# Tuning an antibody Fv against an MPN domain-containing protein

The target, an MPN domain-containing protein from Gemmataceae: MSPFERLVIPAPLLDEVVAHARDTLPHECCGLLAGRIADGSGTASVRYAIRNDAASETEYATNARDMLSAFRAMRDGGLELLAIYHSHPTSAPVPSRRDLASNTYGETASHLIVGFAATEPVVRAWWLTETGYREVELRVDTNDRSERS

The starting antibody Fv, VH and VL: VH: EVQLQESGPSLVKPSQTLSLTCSVTGDSITRGAWSWIRKFPGNKLEYMGYINYGGRTYYHPSLKSRISITRDTSKNQHYLQLSSVTTEDTATYYCANFGGSYWGEGTLVTVSA VL: DIVLTQSPATLSVTPGDSVSLSCRASQSVNTNLHWYQQKSHESPRLLIKYASQLESGIPSRFSGSGSGTDFTLSINSVETEDFGMYFCQQVYGSPLTFGGGTKLEIK

Computed backbone of the complex, before any changes:
Amino acid sequence: MSPFERLVIPAPLLDEVVAHARDTLPHECCGLLAGRIADGSGTASVRYAIRNDAASETEYATNARDMLSAFRAMRDGGLELLAIYHSHPTSAPVPSRRDLASNTYGETASHLIVGFAATEPVVRAWWLTETGYREVELRVDTNDRSERS
Amino acid sequence: EVQLQESGPSLVKPSQTLSLTCSVTGDSITRGAWSWIRKFPGNKLEYMGYINYGGRTYYHPSLKSRISITRDTSKNQHYLQLSSVTTEDTATYYCANFGGSYWGEGTLVTVSA
Amino acid sequence: DIVLTQSPATLSVTPGDSVSLSCRASQSVNTNLHWYQQKSHESPRLLIKYASQLESGIPSRFSGSGSGTDFTLSINSVETEDFGMYFCQQVYGSPLTFGGGTKLEIK
Repeated sequence: MSPFERLVIPAPLLDEVVAHARDTLPHECCGLLAGRIADGSGTASVRYAIRNDAASETEYATNARDMLSAFRAMRDGGLELLAIYHSHPTSAPVPSRRDLASNTYGETASHLIVGFAATEPVVRAWWLTETGYREVELRVDTNDRSERS
Repeated sequence: EVQLQESGPSLVKPSQTLSLTCSVTGDSITRGAWSWIRKFPGNKLEYMGYINYGGRTYYHPSLKSRISITRDTSKNQHYLQLSSVTTEDTATYYCANFGGSYWGEGTLVTVSA
Repeated sequence: DIVLTQSPATLSVTPGDSVSLSCRASQSVNTNLHWYQQKSHESPRLLIKYASQLESGIPSRFSGSGSGTDFTLSINSVETEDFGMYFCQQVYGSPLTFGGGTKLEIK
């Protein structure tokens, strides 16, 4: 049972995710999105950039120190983990077999993928299961919050 | 390697519009976000705004009424326009990628009668 | 606006000294803080991202630490090429803001 049906992200925060993914090419990037869950929506408000210890074009491995620091900051801020994000440097933003096999969070966090297969980056979000995946409605909030506050 | 270069007039009269071009090579501007930053006399830096990979813009609230950032994807260029300038807009103007890894050389723009 | 206060304003040192530069934020920015170097007549150069992550191509004598409101840039064994301005930038809240800078100069 997923904790929300919709992931809401402020446009500037999504721009930070895409910029992180672009700046890490040709390697995969990774990170976390945190915020609050209410009324079937997870609303992101904070991003944590996590070093990718794999340094790879086709996989990612989250840096343990960065992960611990991020979870401490979430706990101190009363925030919930909403998504783990990573990038696909050359492919569509659809979960790979490796993404499914590497999922240690079950349905406690969604997965947001930035894909660079098209001319412009494409971002999609997913709930991962043992053998499959289900798309999360991703809503980009373009209201007057151009940066996190 | 990504490279950025600013171009435009170095002298602008008060009340006119300051217009600058950032030319990007080594990457497509549709793959990332691109910023304008200025440095005032006295070493104060101000983040002015950015244009994202899809053409959406963000502007510093204090500049919102006067600033426009646009792009031409076929030329791989993005542009800064700042209207109604005063001598307080005298600064060195830089373009950069959003993450800050790549900066242009900067261009000094003097606003003077 | 999130105000970043850098101290000291000027730091005079001899090559070979080790130094620390301070950046303090008016509210927590978690680890969303970058450090830049700017030498005379050059563009800013990213040194440290996200408080402690060394940018590719930057010498290992540079390091960053801190979280929340208190951040430090450290330079082990300053070299003559290191003299110039150092700026911190927060990338946590809107608008993005820079500190006022620290000038590192030869004694």

The site centers on a target helix carrying the acidic Asp15, Glu16 and Asp23, the nonpolar Ala11, Pro12, Val18 and Ala19, and the basic Arg22. A strand from Val46 to Ala49 and a loop around Pro121 also contribute. Initially the heavy chain covers the helix and loop, while the light chain meets the strand.

Binder residues take the prefix H: (heavy) or L: (light), target residues have no prefix, and numbering is sequential along each chain. All structures and changes in binding are computed, not measured.

## 1. H:N52H + L:Y92S

This pair of mutations is predicted to be strongly deleterious. In the starting design, H:Asn52 of CDR-H2 hydrogen-bonds to Asp15 and rests against it, while L:Tyr92 of CDR-L3 lies on Val46. The variant cannot be placed reliably on the target. Histidine may fit poorly beside Asp15, and serine may fall short of Val46, but the effects cannot be separated.

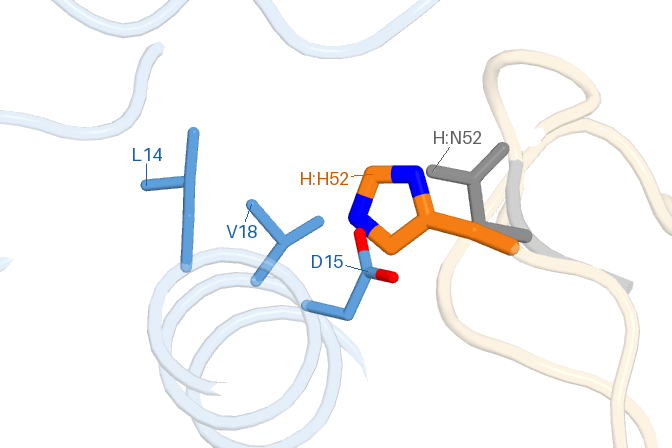
H:N52H superimposed on the earlier pose, with the old side chain gray, the new one orange, and target Leu14, Asp15 and Val18 blue. Each close-up shows one of several predicted models, with close polar atoms joined by dashes; some don't hold up in repeat predictions, and the text doesn't count them.

## 2. L:S52D

With L:S52D, predicted affinity is much lower. Neither serine nor aspartate at this CDR-L2 position keeps a contact with the target, yet the Fv adopts a different pose. Direct contacts do not explain the loss.

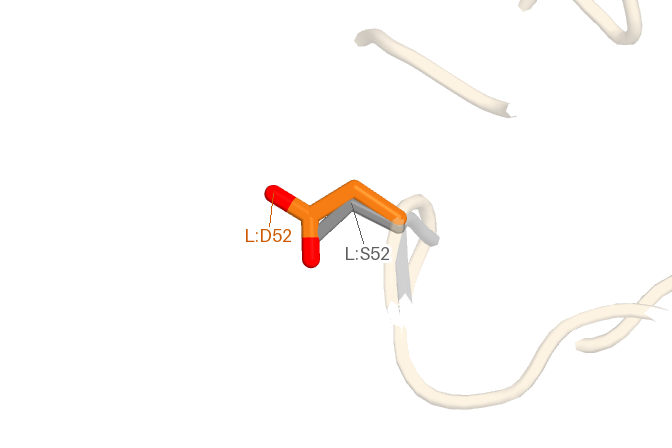
L:S52D, with the old binder superimposed on the new pose and no target residue near enough to draw.

## 3. H:N97S

H:N97S is predicted to be about neutral. The CDR-H3 asparagine hydrogen-bonds to Asp23, which the shorter serine only grazes. Elsewhere, H:Arg31 no longer sits close to the similarly charged Arg22. Either the hydrogen bond is worth little or reduced repulsion offsets its loss. The starting Fv remains the working design.

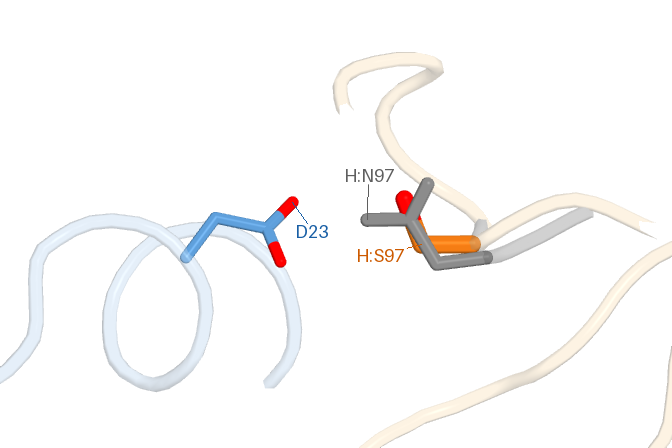
H:N97S beside target Asp23.

## 4. H:Y50Q

The modelled interface deteriorates sharply with H:Y50Q. H:Tyr50 of CDR-H2 both lies against Asp15 and hydrogen-bonds to it, whereas the variant has no well-defined binding mode. Glutamine can donate hydrogen bonds, but its flexible chain probably cannot replace a rigid ring that holds a hydroxyl in place.

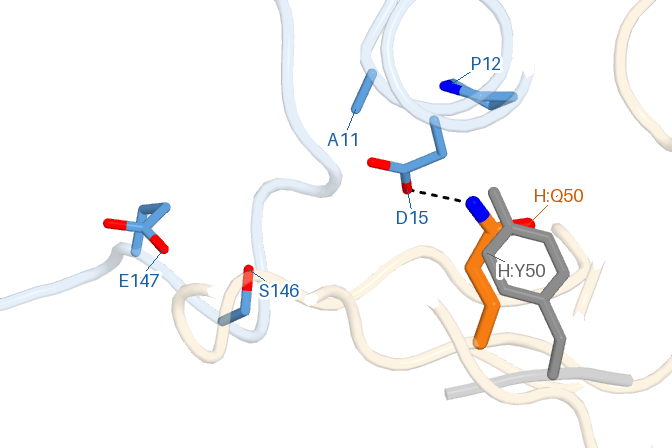
H:Y50Q with target Ala11, Pro12 and Asp15.

## 5. H:Y50F + H:F98K

This variant is expected to be a far weaker binder, and its placement is uncertain. Phenylalanine keeps the ring of H:Tyr50 but lacks the hydroxyl that bonds to Asp15. Lysine replaces a CDR-H3 ring that covers Glu16 and Ala19, trading a broad nonpolar face for a charge. Although that charge could suit an acidic helix, either substitution might account for the loss.

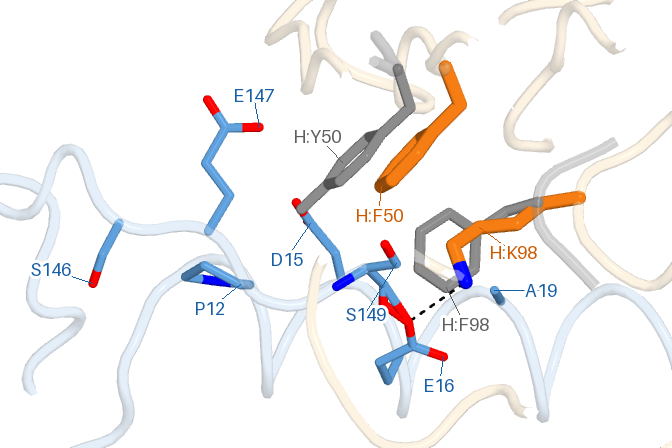
H:Y50F + H:F98K with target Pro12, Asp15, Glu16 and Ala19.

## 6. H:Y53E + L:S94P

Together these mutations give a much lower predicted affinity. H:Tyr53 of CDR-H2 nestles against Val18 and Pro121, while L:Ser94 of CDR-L3 only brushes Ser146. No dependable pose emerges for the variant. A carboxylate is a poor match for that nonpolar patch, though proline may also distort CDR-L3.

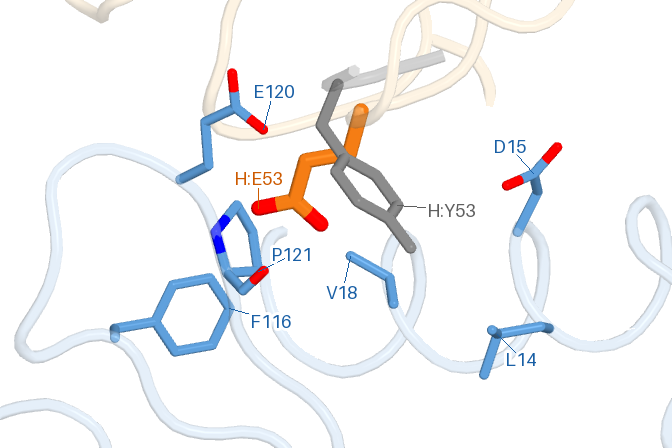
H:Y53E overlaid on the earlier pose, near target Val18, Phe116 and Pro121.

## 7. L:T31S

L:T31S is predicted to be highly deleterious. The CDR-L1 threonine makes marginal contact with Ser69; in the variant the Fv sits differently, and serine skims Glu137 instead. Such faint contacts leave it unclear why removing one methyl group costs so much.

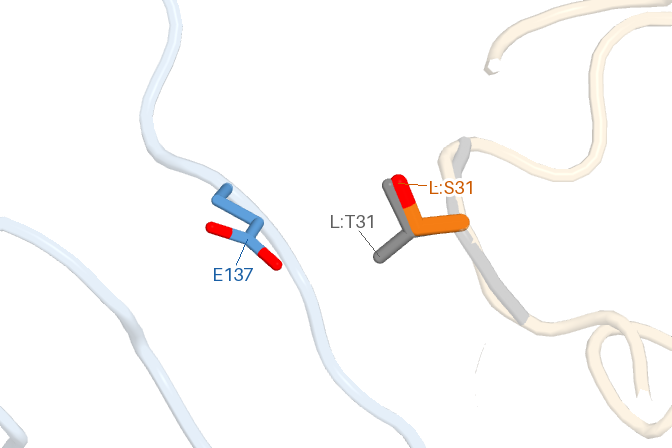
L:T31S near target Glu137, with the old binder overlaid on the new pose.

## 8. H:N52R

H:N52R is expected to give a much weaker binder. The compact amide that bonds to Asp15 is gone, and no convincing complex forms. Arginine could in principle pair with aspartate, but is probably too long here. The earlier variant containing histidine is also consistent with limited room.

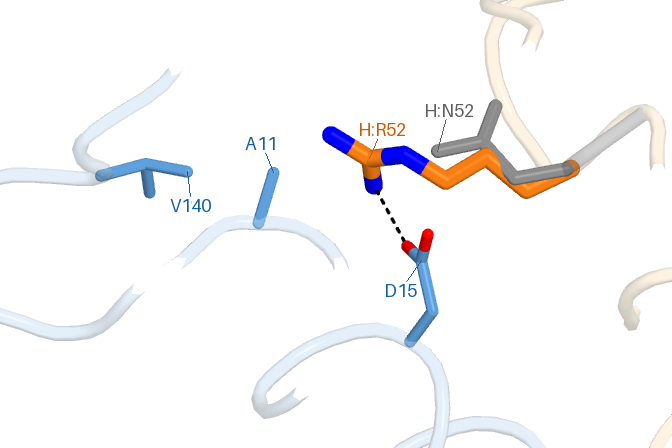
H:N52R with target Ala11, Asp15 and Val140.

## 9. H:Y50H

Predicted affinity is far lower with H:Y50H. Histidine still hydrogen-bonds to Asp15, but its smaller ring loses the packing that tyrosine provides. This suggests that a hydrogen bond alone is insufficient here, and that ring size and geometry matter too.

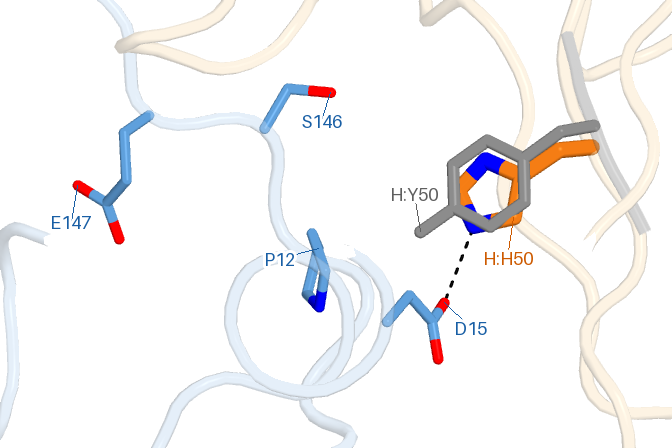
H:Y50H with target Pro12 and Asp15.

## 10. H:Y50P + L:Y92F

With both mutations, the modelled interface deteriorates severely and the pose becomes uncertain. Proline removes the ring and hydroxyl that engage Asp15, and constrains the backbone. Phenylalanine retains a ring that could still cover Val46. The other H:Tyr50 variants make proline the likelier cause, although this pair does not isolate it.

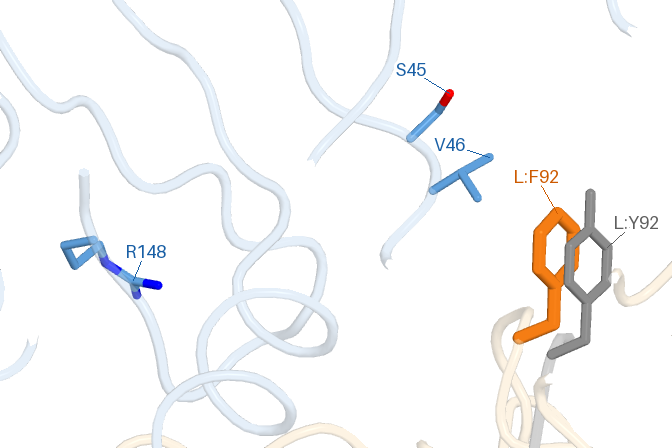
L:Y92F with target Ser45, Val46 and Arg148.

## 11. L:Y92K

L:Y92K is predicted to be deleterious, though less so than the preceding pair. Tyrosine leans on Val46, while lysine finds no lasting partner. A flexible, charged side chain appears to be a poor substitute for a ring against this hydrophobic strand residue.

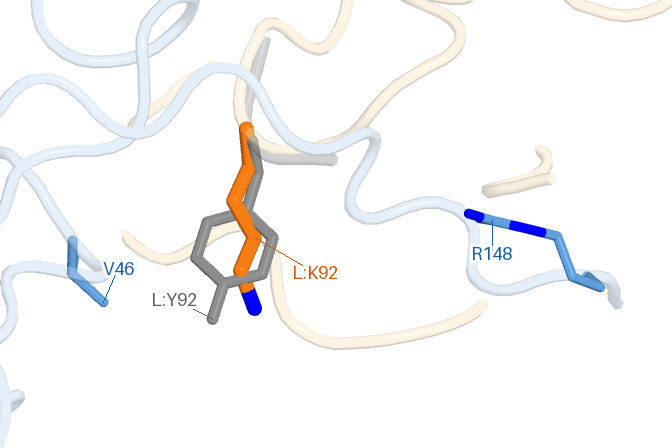
L:Y92K with target Val46 and Arg148.

## 12. H:R31V

The H:R31V variant is expected to bind much more weakly. H:Arg31 of CDR-H1 lies near Arg22, so valine should relieve a repulsion, yet the variant settles into no clear pose. The contacts do not account for this. An apparently unfavorable charge pair is not always safe to remove.

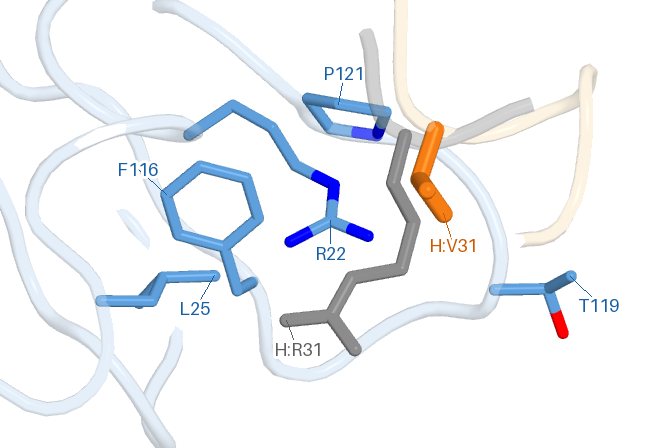
H:R31V with target Arg22, Leu25, Phe116 and Thr119.

## 13. H:D27F

H:D27F lowers predicted affinity greatly. H:Asp27 of CDR-H1 sits against Arg22 and forms a salt bridge with it; with phenylalanine, the Fv has no reliable placement. A ring can stack on arginine, but here the complementary charge seems to be important.

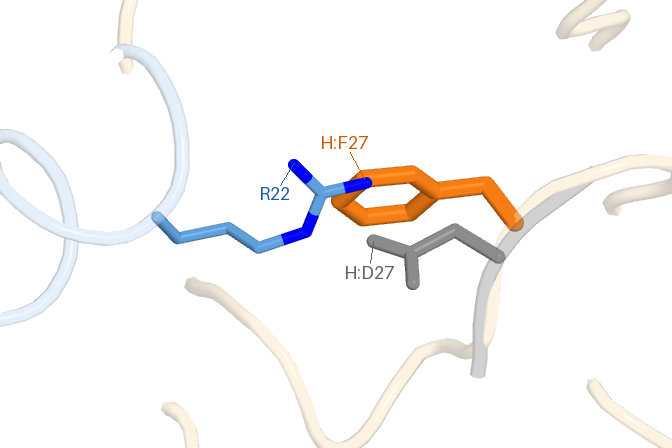
H:D27F superimposed on the earlier pose, beside target Arg22.

## 14. L:S94L

The modelled interface improves with L:S94L. Where serine scarcely reaches Ser146, leucine settles against Pro12 near the start of the helix. The gain probably comes from adding a hydrophobic contact at a position with little to lose. This variant becomes the working design.

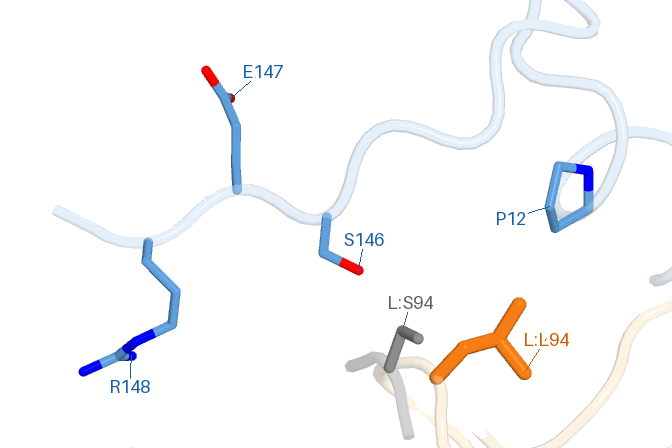
L:S94L with target Pro12, Ser146, Glu147 and Arg148.

## 15. L:L96Y

L:L96Y is predicted to be beneficial. Leucine at this CDR-L3 position has no persistent target contact, whereas tyrosine hydrogen-bonds to Glu16. Its greater reach and terminal hydroxyl plausibly let it engage a carboxylate that leucine cannot. The working design now carries L:S94L + L:L96Y.

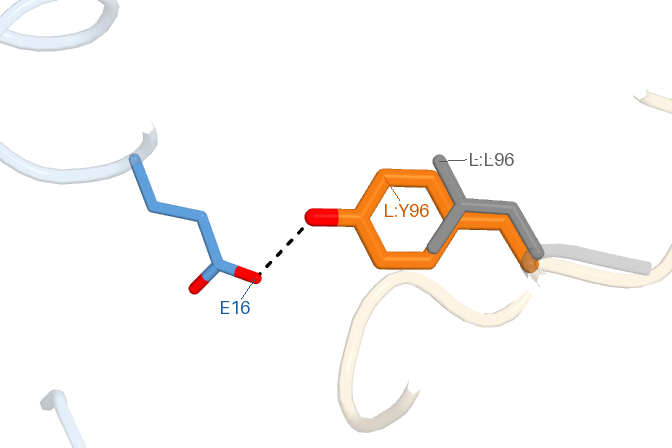
L:L96Y beside target Glu16.

## 16. L:S52D

On the updated working design, L:S52D is again predicted to be strongly deleterious. The serine still has no stable target contact, and this time the variant's pose is unresolved. Aspartate might disturb CDR-L2, whose L:Tyr50 and L:Gln53 touch the target, but the contacts establish no cause.

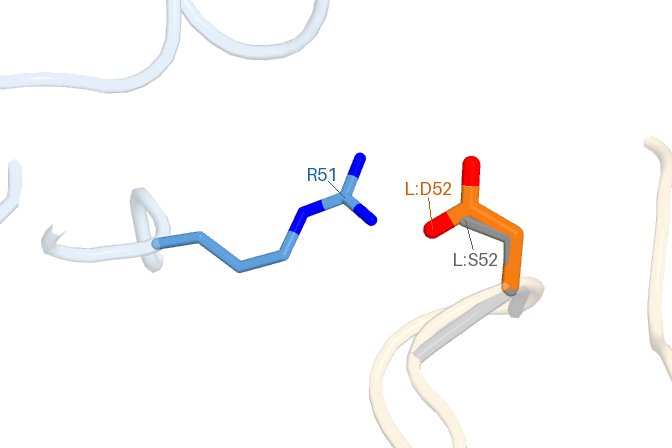
L:S52D overlaid on the earlier pose, near target Arg51.

## 17. H:A33L + H:G99D

Predicted affinity is higher with this pair. H:Ala33 of CDR-H1 makes no consistent contact, but leucine reaches Asp15 and Ala19, probably filling spare space. H:Gly99 of CDR-H3 hardly meets Asp23, whereas aspartate presses against it and makes a backbone hydrogen bond to it. Neighboring H:Phe98 gains one too.

The two aspartates bring like charges close, a cost that the new contacts apparently outweigh. Neither mutation can be credited alone, and both enter the working design.

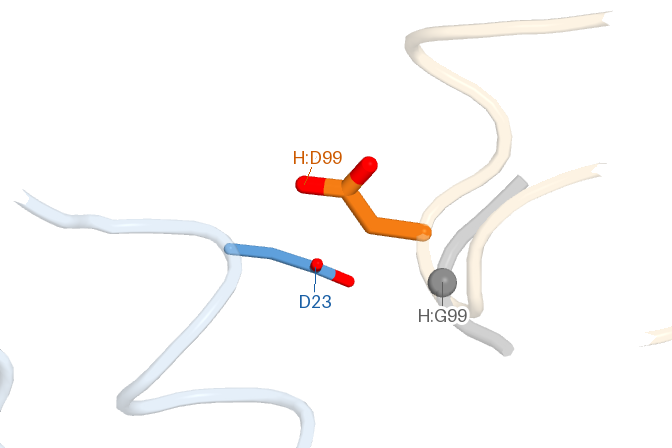
H:G99D beside target Asp23.

## The resulting design

The best design overall carries H:A33L + H:G99D + L:S94L + L:L96Y. It is expected to be a far stronger binder than the starting Fv, and its interface is modelled with confidence.

Its sequence: VH: EVQLQESGPSLVKPSQTLSLTCSVTGDSITRGLWSWIRKFPGNKLEYMGYINYGGRTYYHPSLKSRISITRDTSKNQHYLQLSSVTTEDTATYYCANFDGSYWGEGTLVTVSA VL: DIVLTQSPATLSVTPGDSVSLSCRASQSVNTNLHWYQQKSHESPRLLIKYASQLESGIPSRFSGSGSGTDFTLSINSVETEDFGMYFCQQVYGLPYTFGGGTKLEIK

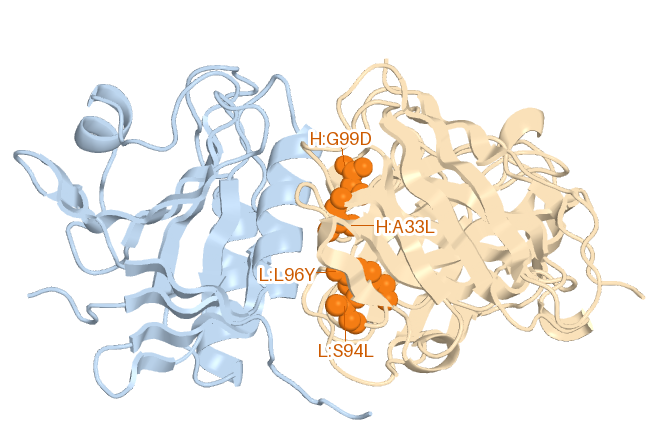
The final complex, with the target pale blue, the binder pale orange, and the side chains changed from the start as orange spheres.

## What this target wants from a binder

The predictions favor a binder that surrounds the acidic helix with well-placed hydrogen-bond donors and close packing. Asp15 is the hub. It prefers the ring and hydroxyl of H:Tyr50 and the compact amide of H:Asn52, and in the final model it also forms a salt bridge with H:Arg56. Glu16 suits a long donor such as L:Tyr96, Asp23 accepts hydrogen bonds from the CDR-H3 backbone, and Arg22 favors the negative charge of H:Asp27.

Nonpolar target surfaces are matched by rings or leucines: H:Tyr53 on Val18 and Pro121, H:Phe98 and H:Leu33 on Ala19, and L:Leu94 on Pro12. On the strand, L:Tyr50 covers Arg47 and Ala49. The predicted gains come from enlarging side chains that had little or no contact while keeping the established anchors.

The models argue against replacing H:Tyr50 or H:Asn52, and against exchanging contacting rings for charged side chains. They also favor keeping H:Arg31, L:Thr31 and L:Ser52, where the mutations tried carry large predicted costs that direct contacts do not explain.